Student: The target is an arsenic metallochaperone ArsD family protein from Burkholderiales: MARIQIFESARSEAGRNVQNRLEAMAEVARAREQGADIEHYEFASDAPEFLRDAQVKAYIDTAGADALPLVLVDGKQTLAGRYPTRAELARWGGLSIVKVHADSVNCCSGGNCG

The starting design is a 65-residue minibinder: QSRMDREAIRIIDRLVADGRLSRRNQRELYGLIREGRLDESAFRTLRAMMRVARRDLRAARAAAQ

Computed backbone of the complex, before any changes:
Amino acid sequence: MARIQIFESARSEAGRNVQNRLEAMAEVARAREQGADIEHYEFASDAPEFLRDAQVKAYIDTAGADALPLVLVDGKQTLAGRYPTRAELARWGGLSIVKVHADSVNCCSGGNCG
Amino acid sequence: QSRMDREAIRIIDRLVADGRLSRRNQRELYGLIREGRLDESAFRTLRAMMRVARRDLRAARAAAQ
Repeated sequence: MARIQIFESARSEAGRNVQNRLEAMAEVARAREQGADIEHYEFASDAPEFLRDAQVKAYIDTAGADALPLVLVDGKQTLAGRYPTRAELARWGGLSIVKVHADSVNCCSGGNCG
Repeated sequence: QSRMDREAIRIIDRLVADGRLSRRNQRELYGLIREGRLDESAFRTLRAMMRVARRDLRAARAAAQ
């Protein structure tokens, strides 16, 4: 199970899309509840963590502070410039989706759901 | 390699909460670098992040007037 570290700022270009950021934070919380090892760092409250990490400093130095979020998986830059999706968090976090049952398969339209 | 002690962390947190790189704040940061308690890459990162934060604070303040 990989360790996921998300470095982001509410003031970055991606972070200024408040609804998108809030949805991403909800997905992070859900993944953590399901057992994923995720640490989330926001600059205004966690600045020392940004300044301590060599990859974070190098990324900001080359791409600029507006280019957050930066996602590290086991210490390796894996995603930059946007928030991770639910599927990405599940994949990196070693989570699986449990189906409820098969008899509910006609959920999409006119008697056929994939 | 970054070497931040507890006092350096306190200064950084205060500067971030203050939201700007005043001349006093910059002198404090340069002092930390001179003493080997903060490296130059950390200073560049802090400056870059605070510039982005300051831009949004100016926009928010203008909207509140």

How does it sit?

Tutor: Every structure and binding outcome here is a prediction from modelled complexes, not a measurement. The binder's first helix lies against target Phe43, Ala44, Pro48 and Leu51. Its third helix also covers target Phe43 and Leu51, while salt bridges reach target Arg16, Lys57, Asp61 and Asp66. Each mutant is compared with the parent sequence, meaning the best design so far.

Student: Binder Asp39, in a loop, pairs with target Lys57, and Arg44, in the binder's third helix, with target Asp61. Would D39N with R44P be an upgrade?

Tutor: No, a large predicted downgrade. Both salt bridges disappear and the binder shifts. Proline may also distort the helix, but neither mutation can be blamed alone.

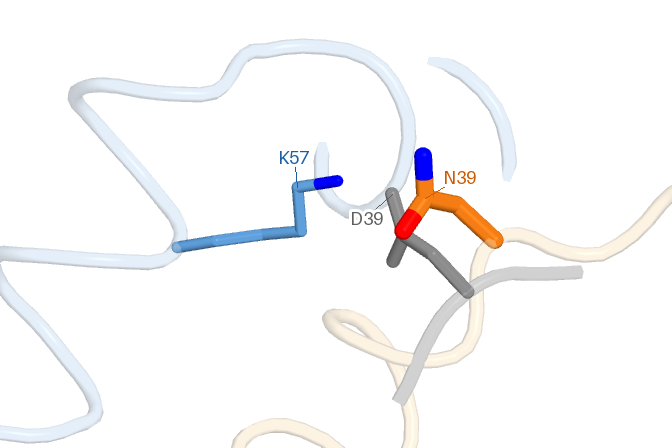
D39N beside target Lys57, with the old side chain gray, the new one orange and target residues blue. Only one of the repeated predictions is pictured each time, with dashes for its possible hydrogen bonds; the text counts only contacts that most of the models share.

Student: Binder Val52, in the third helix, rests on target Arg11 and Ala65. Would V52M, with D39Q at the bridge to target Lys57, change binding?

Tutor: Yes, it is predicted to strengthen, and both mutations are kept. Binder Gln39 hydrogen-bonds to target Lys57, and Met52 additionally reaches target Ser12 and Asp66. The binder shifts, losing Met4 contacts and bringing its Leu21 onto target Phe43. Methionine's reach may help, though its effect isn't isolated.

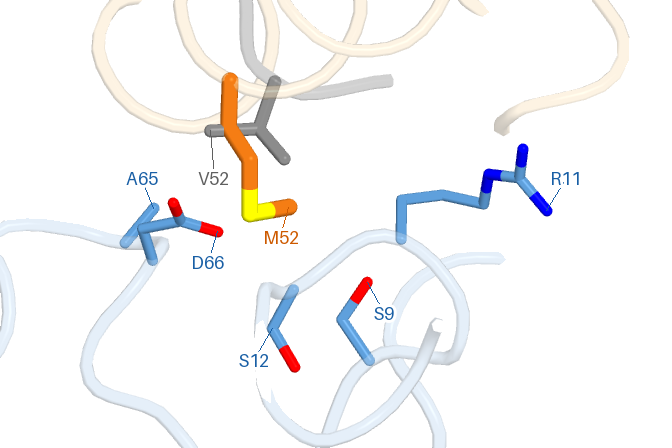
V52M among target Ser9, Arg11, Ser12, Ala65 and Asp66.

Student: Binder Gln39 has that hydrogen bond, while Ala48, in the third helix, only grazes target Ile60 and Ala65. Pick the word for Q39M with A48R: stronger or weaker?

Tutor: Far weaker, by prediction, with no reliable placement on the target. Arginine may be too bulky there, but the hydrogen-bonding glutamine goes too.

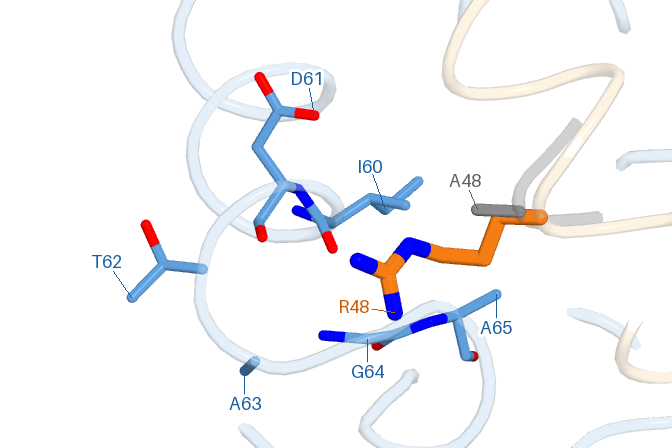
A48R overlaid on the parent's pose, near target Ile60, Asp61 and Ala65.

Student: Binder Asn25, in the second helix, hydrogen-bonds to the backbone of target Ser45, Asp46 and Ala47 and touches target Pro48. Is it true that N25V leaves binding unaffected?

Tutor: No, predicted binding rises, and N25V joins the parent sequence. Valine gives up those bonds but lies against target Ser45 and Pro48. A compact nonpolar side chain plausibly suits the proline ring and costs less to strip of water.

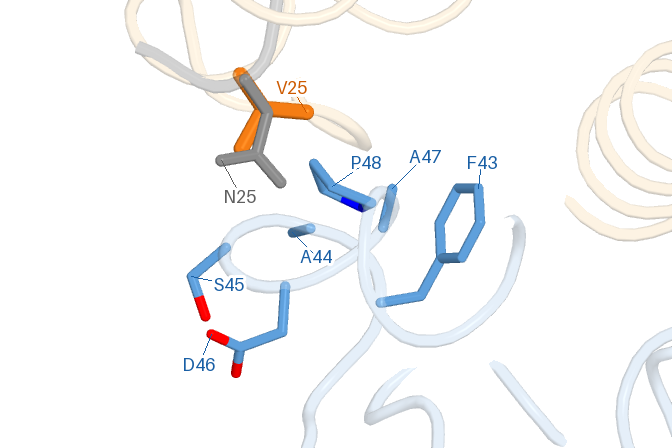
N25V beside the target stretch from Phe43 to Pro48.

Student: The binder's loop residue Arg20 lies against target Arg11, positive beside positive. Is binding better or worse after R20Y?

Tutor: Worse, in the prediction. Tyrosine still touches target Arg11 and removes the like-charge pairing, so the contacts don't explain the drop.

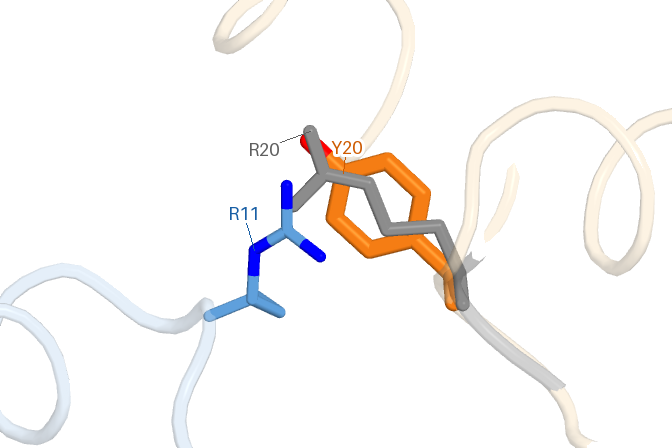
R20Y next to target Arg11.

Student: Suppose R20K replaces that same arginine beside target Arg11. Is that an upgrade?

Tutor: No, a computed downgrade. Lysine keeps both contact and charge, so positive charge alone isn't enough. Perhaps arginine's flat guanidinium group stacks against its counterpart in a way neither replacement matches.

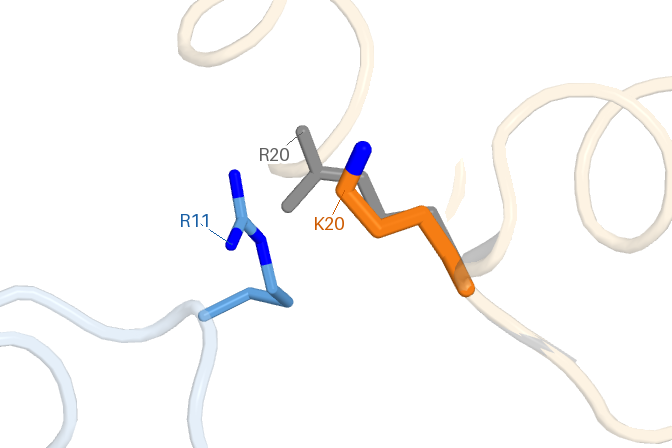
R20K next to target Arg11.

Student: Binder Leu21, in the same loop, touches target Phe43 and Ala44. Would the L21F mutant bind any differently?

Tutor: Yes, more weakly, as modelled. Phenylalanine meets target Ala44 and Ala47 but leaves Phe43. Binder Ser22 and Arg24 lose their hydrogen bonds to the target backbone, suggesting that the larger ring displaces the loop.

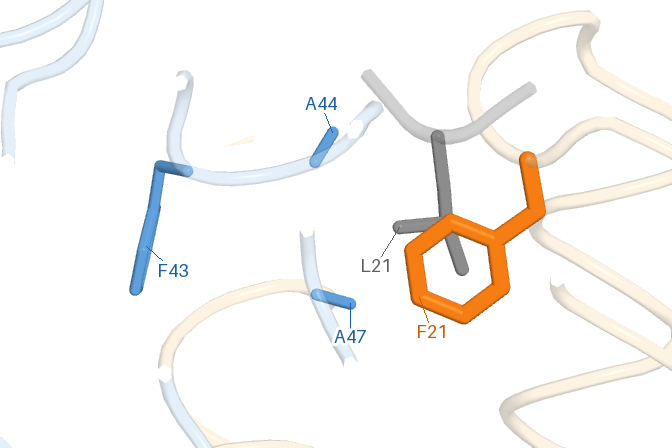
L21F with target Phe43, Ala44 and Ala47.

Student: Binder Arg24, in the second helix, hydrogen-bonds to the backbone of target Ser45. Stronger or weaker with R24Y?

Tutor: Much weaker, the prediction says, and no convincing complex emerges. A stiff aromatic side chain probably cannot reproduce arginine's flexible reach to that backbone.

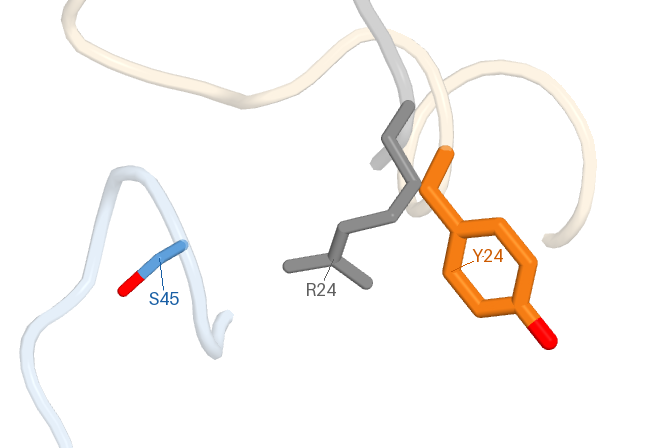
R24Y overlaid on the parent's pose, near target Ser45.

Student: Binder Glu28, also in the second helix, rests on target Pro48. Is binding unaffected by E28K together with L21F, at the contact with target Phe43 and Ala44?

Tutor: No, predicted binding drops sharply, leaving the binder's position uncertain. L21F alone is less damaging, so the charge reversal probably adds harm, at least in this combination.

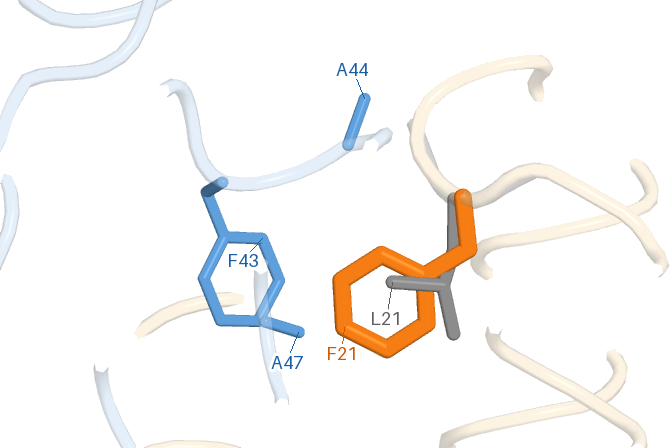
L21F in the double mutant, overlaid on the parent's pose near target Phe43, Ala44 and Ala47.

Student: Binder Met49, in the third helix, nestles against target Phe43, Ala65 and Leu68. Better or worse after M49D?

Tutor: Far worse, as computed. The binder adopts a different pose, with aspartate touching target Val18 and forming a salt bridge to target Arg21. The original hydrophobic patch presumably cannot accommodate a buried charge.

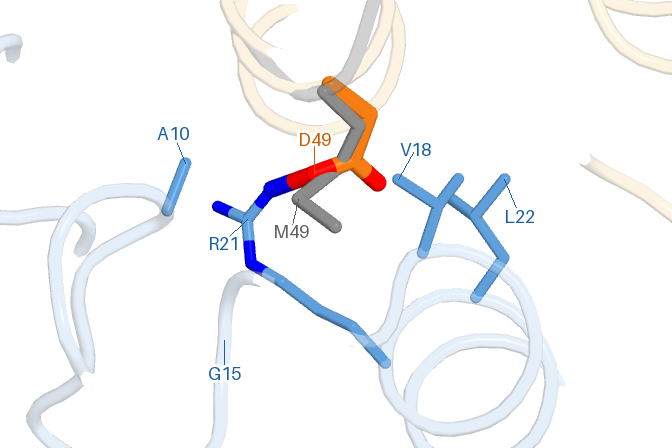
M49D with the parent overlaid on the mutant's pose, near target Val18, Arg21 and Leu22.

Student: Binder Asp18, in the first helix, has no lasting target contact, and Ala42, in the third, touches target Leu51. Would D18L with A42D be an upgrade?

Tutor: Yes, a predicted upgrade, and both carry forward. Binder Asp42 still touches target Leu51 and adds a salt bridge to target Lys57, although binder Leu29 and Leu46 lose contact with that leucine. The bridge is a plausible cause, but binder Leu18, still without a steady partner, could contribute indirectly.

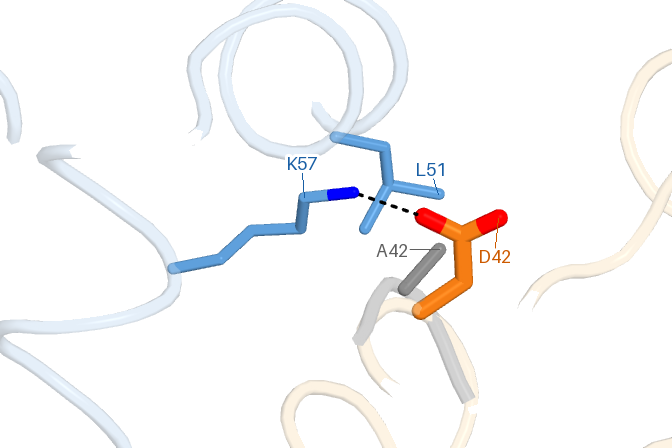
A42D with target Leu51 and Lys57.

Student: Binder Asp42 now pairs with target Lys57, and binder Arg44 with target Asp61. Would D42Q with R44S bind any differently?

Tutor: Yes, far more weakly by prediction, with no dependable pose. Removing both charges probably costs both salt bridges, though their shares can't be separated.

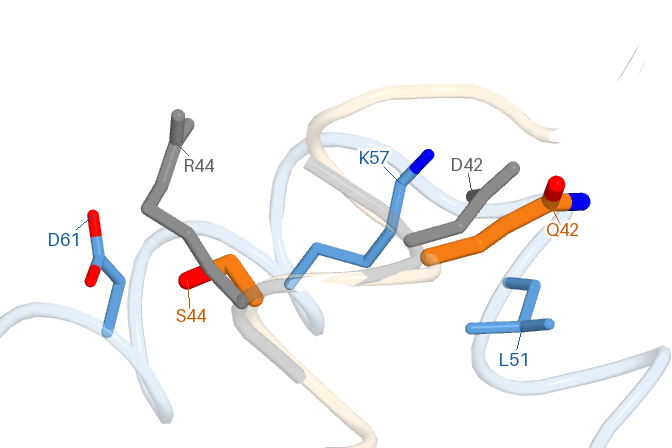
D42Q and R44S overlaid on the parent's pose, near target Leu51, Lys57 and Asp61.

Student: Binder Arg55, in the third helix, forms a salt bridge with target Asp66. Stronger or weaker with R55L?

Tutor: Neither; predicted binding is about equal, so the parent sequence stays. Leucine finds no steady contact, but binder Asp56 also stops crowding the like-charged target Asp66, which may offset the lost bridge.

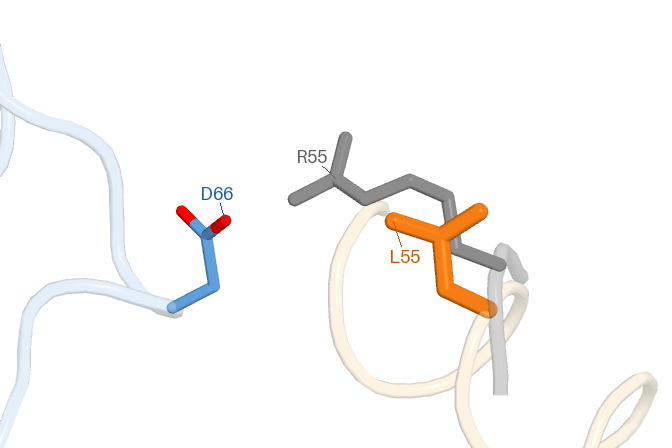
R55L near target Asp66.

Student: Binder Leu21 rests on target Phe43, and binder Ala48 just brushes target Ile60 and Ala65. Is it true that L21Y with A48N leaves binding unaffected?

Tutor: Yes, essentially unaffected in the prediction, and neither is kept. Tyrosine moves to target Ala44 and Ala47, and binder Ser22 loses its hydrogen bonds. New contacts may compensate, including binder Asn48 on target Ile60 and binder Thr45 on target Phe43.

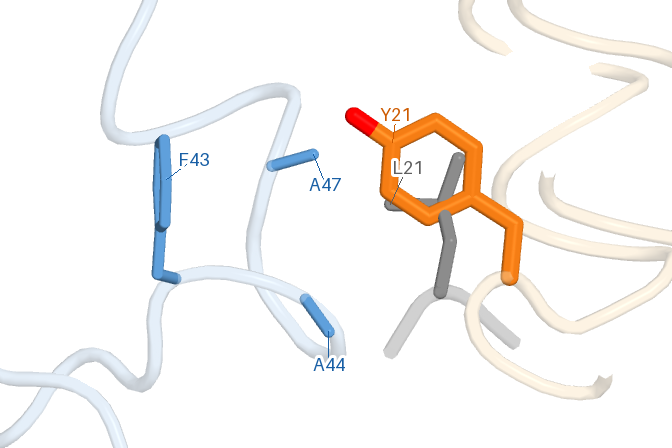
L21Y with target Phe43, Ala44 and Ala47.

Student: In the binder's third helix, Ser41 hydrogen-bonds to target Lys57 and Arg44 pairs with target Asp61. Better or worse after S41V with R44D?

Tutor: Much worse, as modelled, with no trustworthy placement. Valine's side chain cannot hydrogen-bond, and aspartate would likely repel target Asp61. Either or both could be responsible.

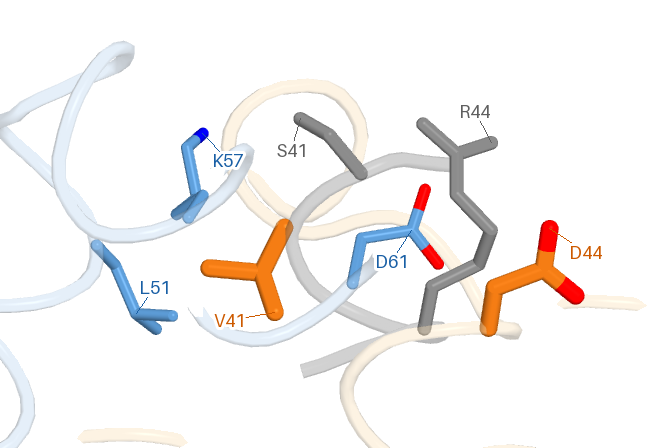
S41V and R44D overlaid on the parent's pose, near target Leu51, Lys57 and Asp61.

Student: Binder Gln39 also hydrogen-bonds to target Lys57. Suppose Q39V goes in. Is that an upgrade?

Tutor: No, more of a wash in predicted binding, so glutamine stays. Valine hardly reaches the lysine. The bond seems dispensable, perhaps because binder Ser41 and Asp42 already engage that residue.

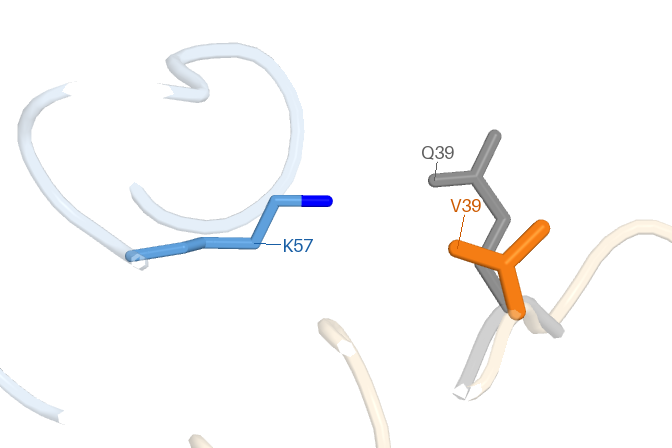
Q39V near target Lys57.

Student: The binder's loop residue Gly19 skims target Ala44, while its Asp42 contacts target Leu51 and Lys57. Would G19S with D42P change binding?

Tutor: Yes, it is expected to be far weaker, and no clear pose emerges. Proline removes the charge and may disrupt the third helix, while serine may restrict a turn that glycine allows. Their effects aren't separated.

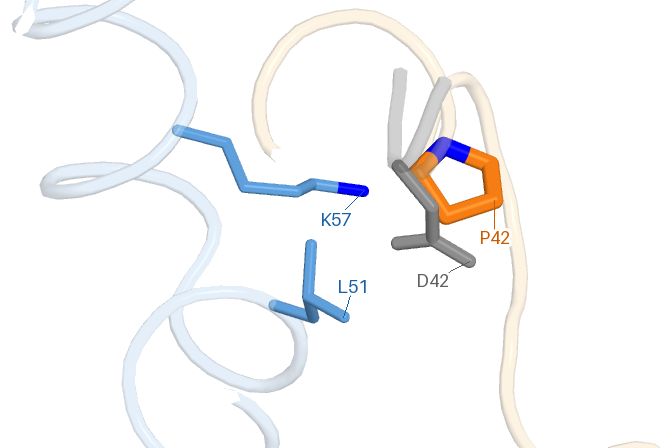
D42P near target Leu51 and Lys57.

Student: Which design is best overall?

Tutor: The one carrying D18L, N25V, D39Q, A42D and V52M. It is predicted to bind far better than the start, with a confidently modelled interface: QSRMDREAIRIIDRLVALGRLSRRVQRELYGLIREGRLQESDFRTLRAMMRMARRDLRAARAAAQ

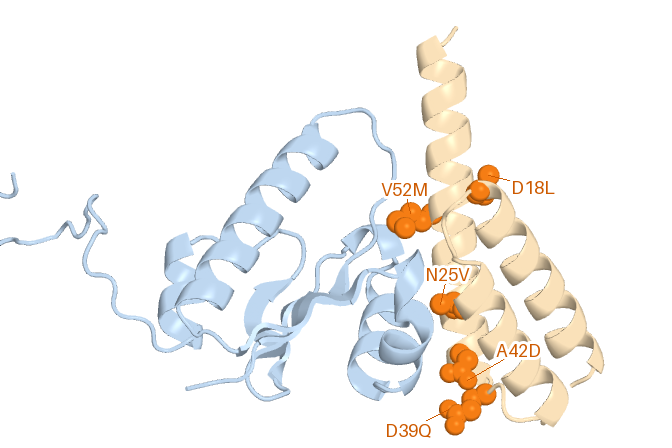
The whole final complex, with the target pale blue, the binder pale orange and side chains that differ from the start as orange spheres.

Student: What does this target want from a binder?

Tutor: The predictions favor nonpolar, nonaromatic side chains at the main packing sites: binder Leu21 and Met49 on target Phe43, Val25 on target Pro48, and probably Met52 across target Arg11, Ala65 and Asp66. Beside these they favor complementary charges, with binder Asp42 facing target Lys57 and binder Arg44 facing target Asp61. Every mutant lacking Arg44 fares far worse, though each carries another mutation. They also favor keeping binder Arg20 against target Arg11, and binder Ser22 and Arg24 bonded to the backbone of target Ala44 and Ser45.

Binder positions 39 and 55 look more forgiving. The predictions argue against aspartate at binder position 49, phenylalanine at 21, tyrosine at 20 or 24 and lysine at 20. With less certainty, since these come only in double mutants, they also disfavor lysine at 28, arginine at 48 and proline in the third helix.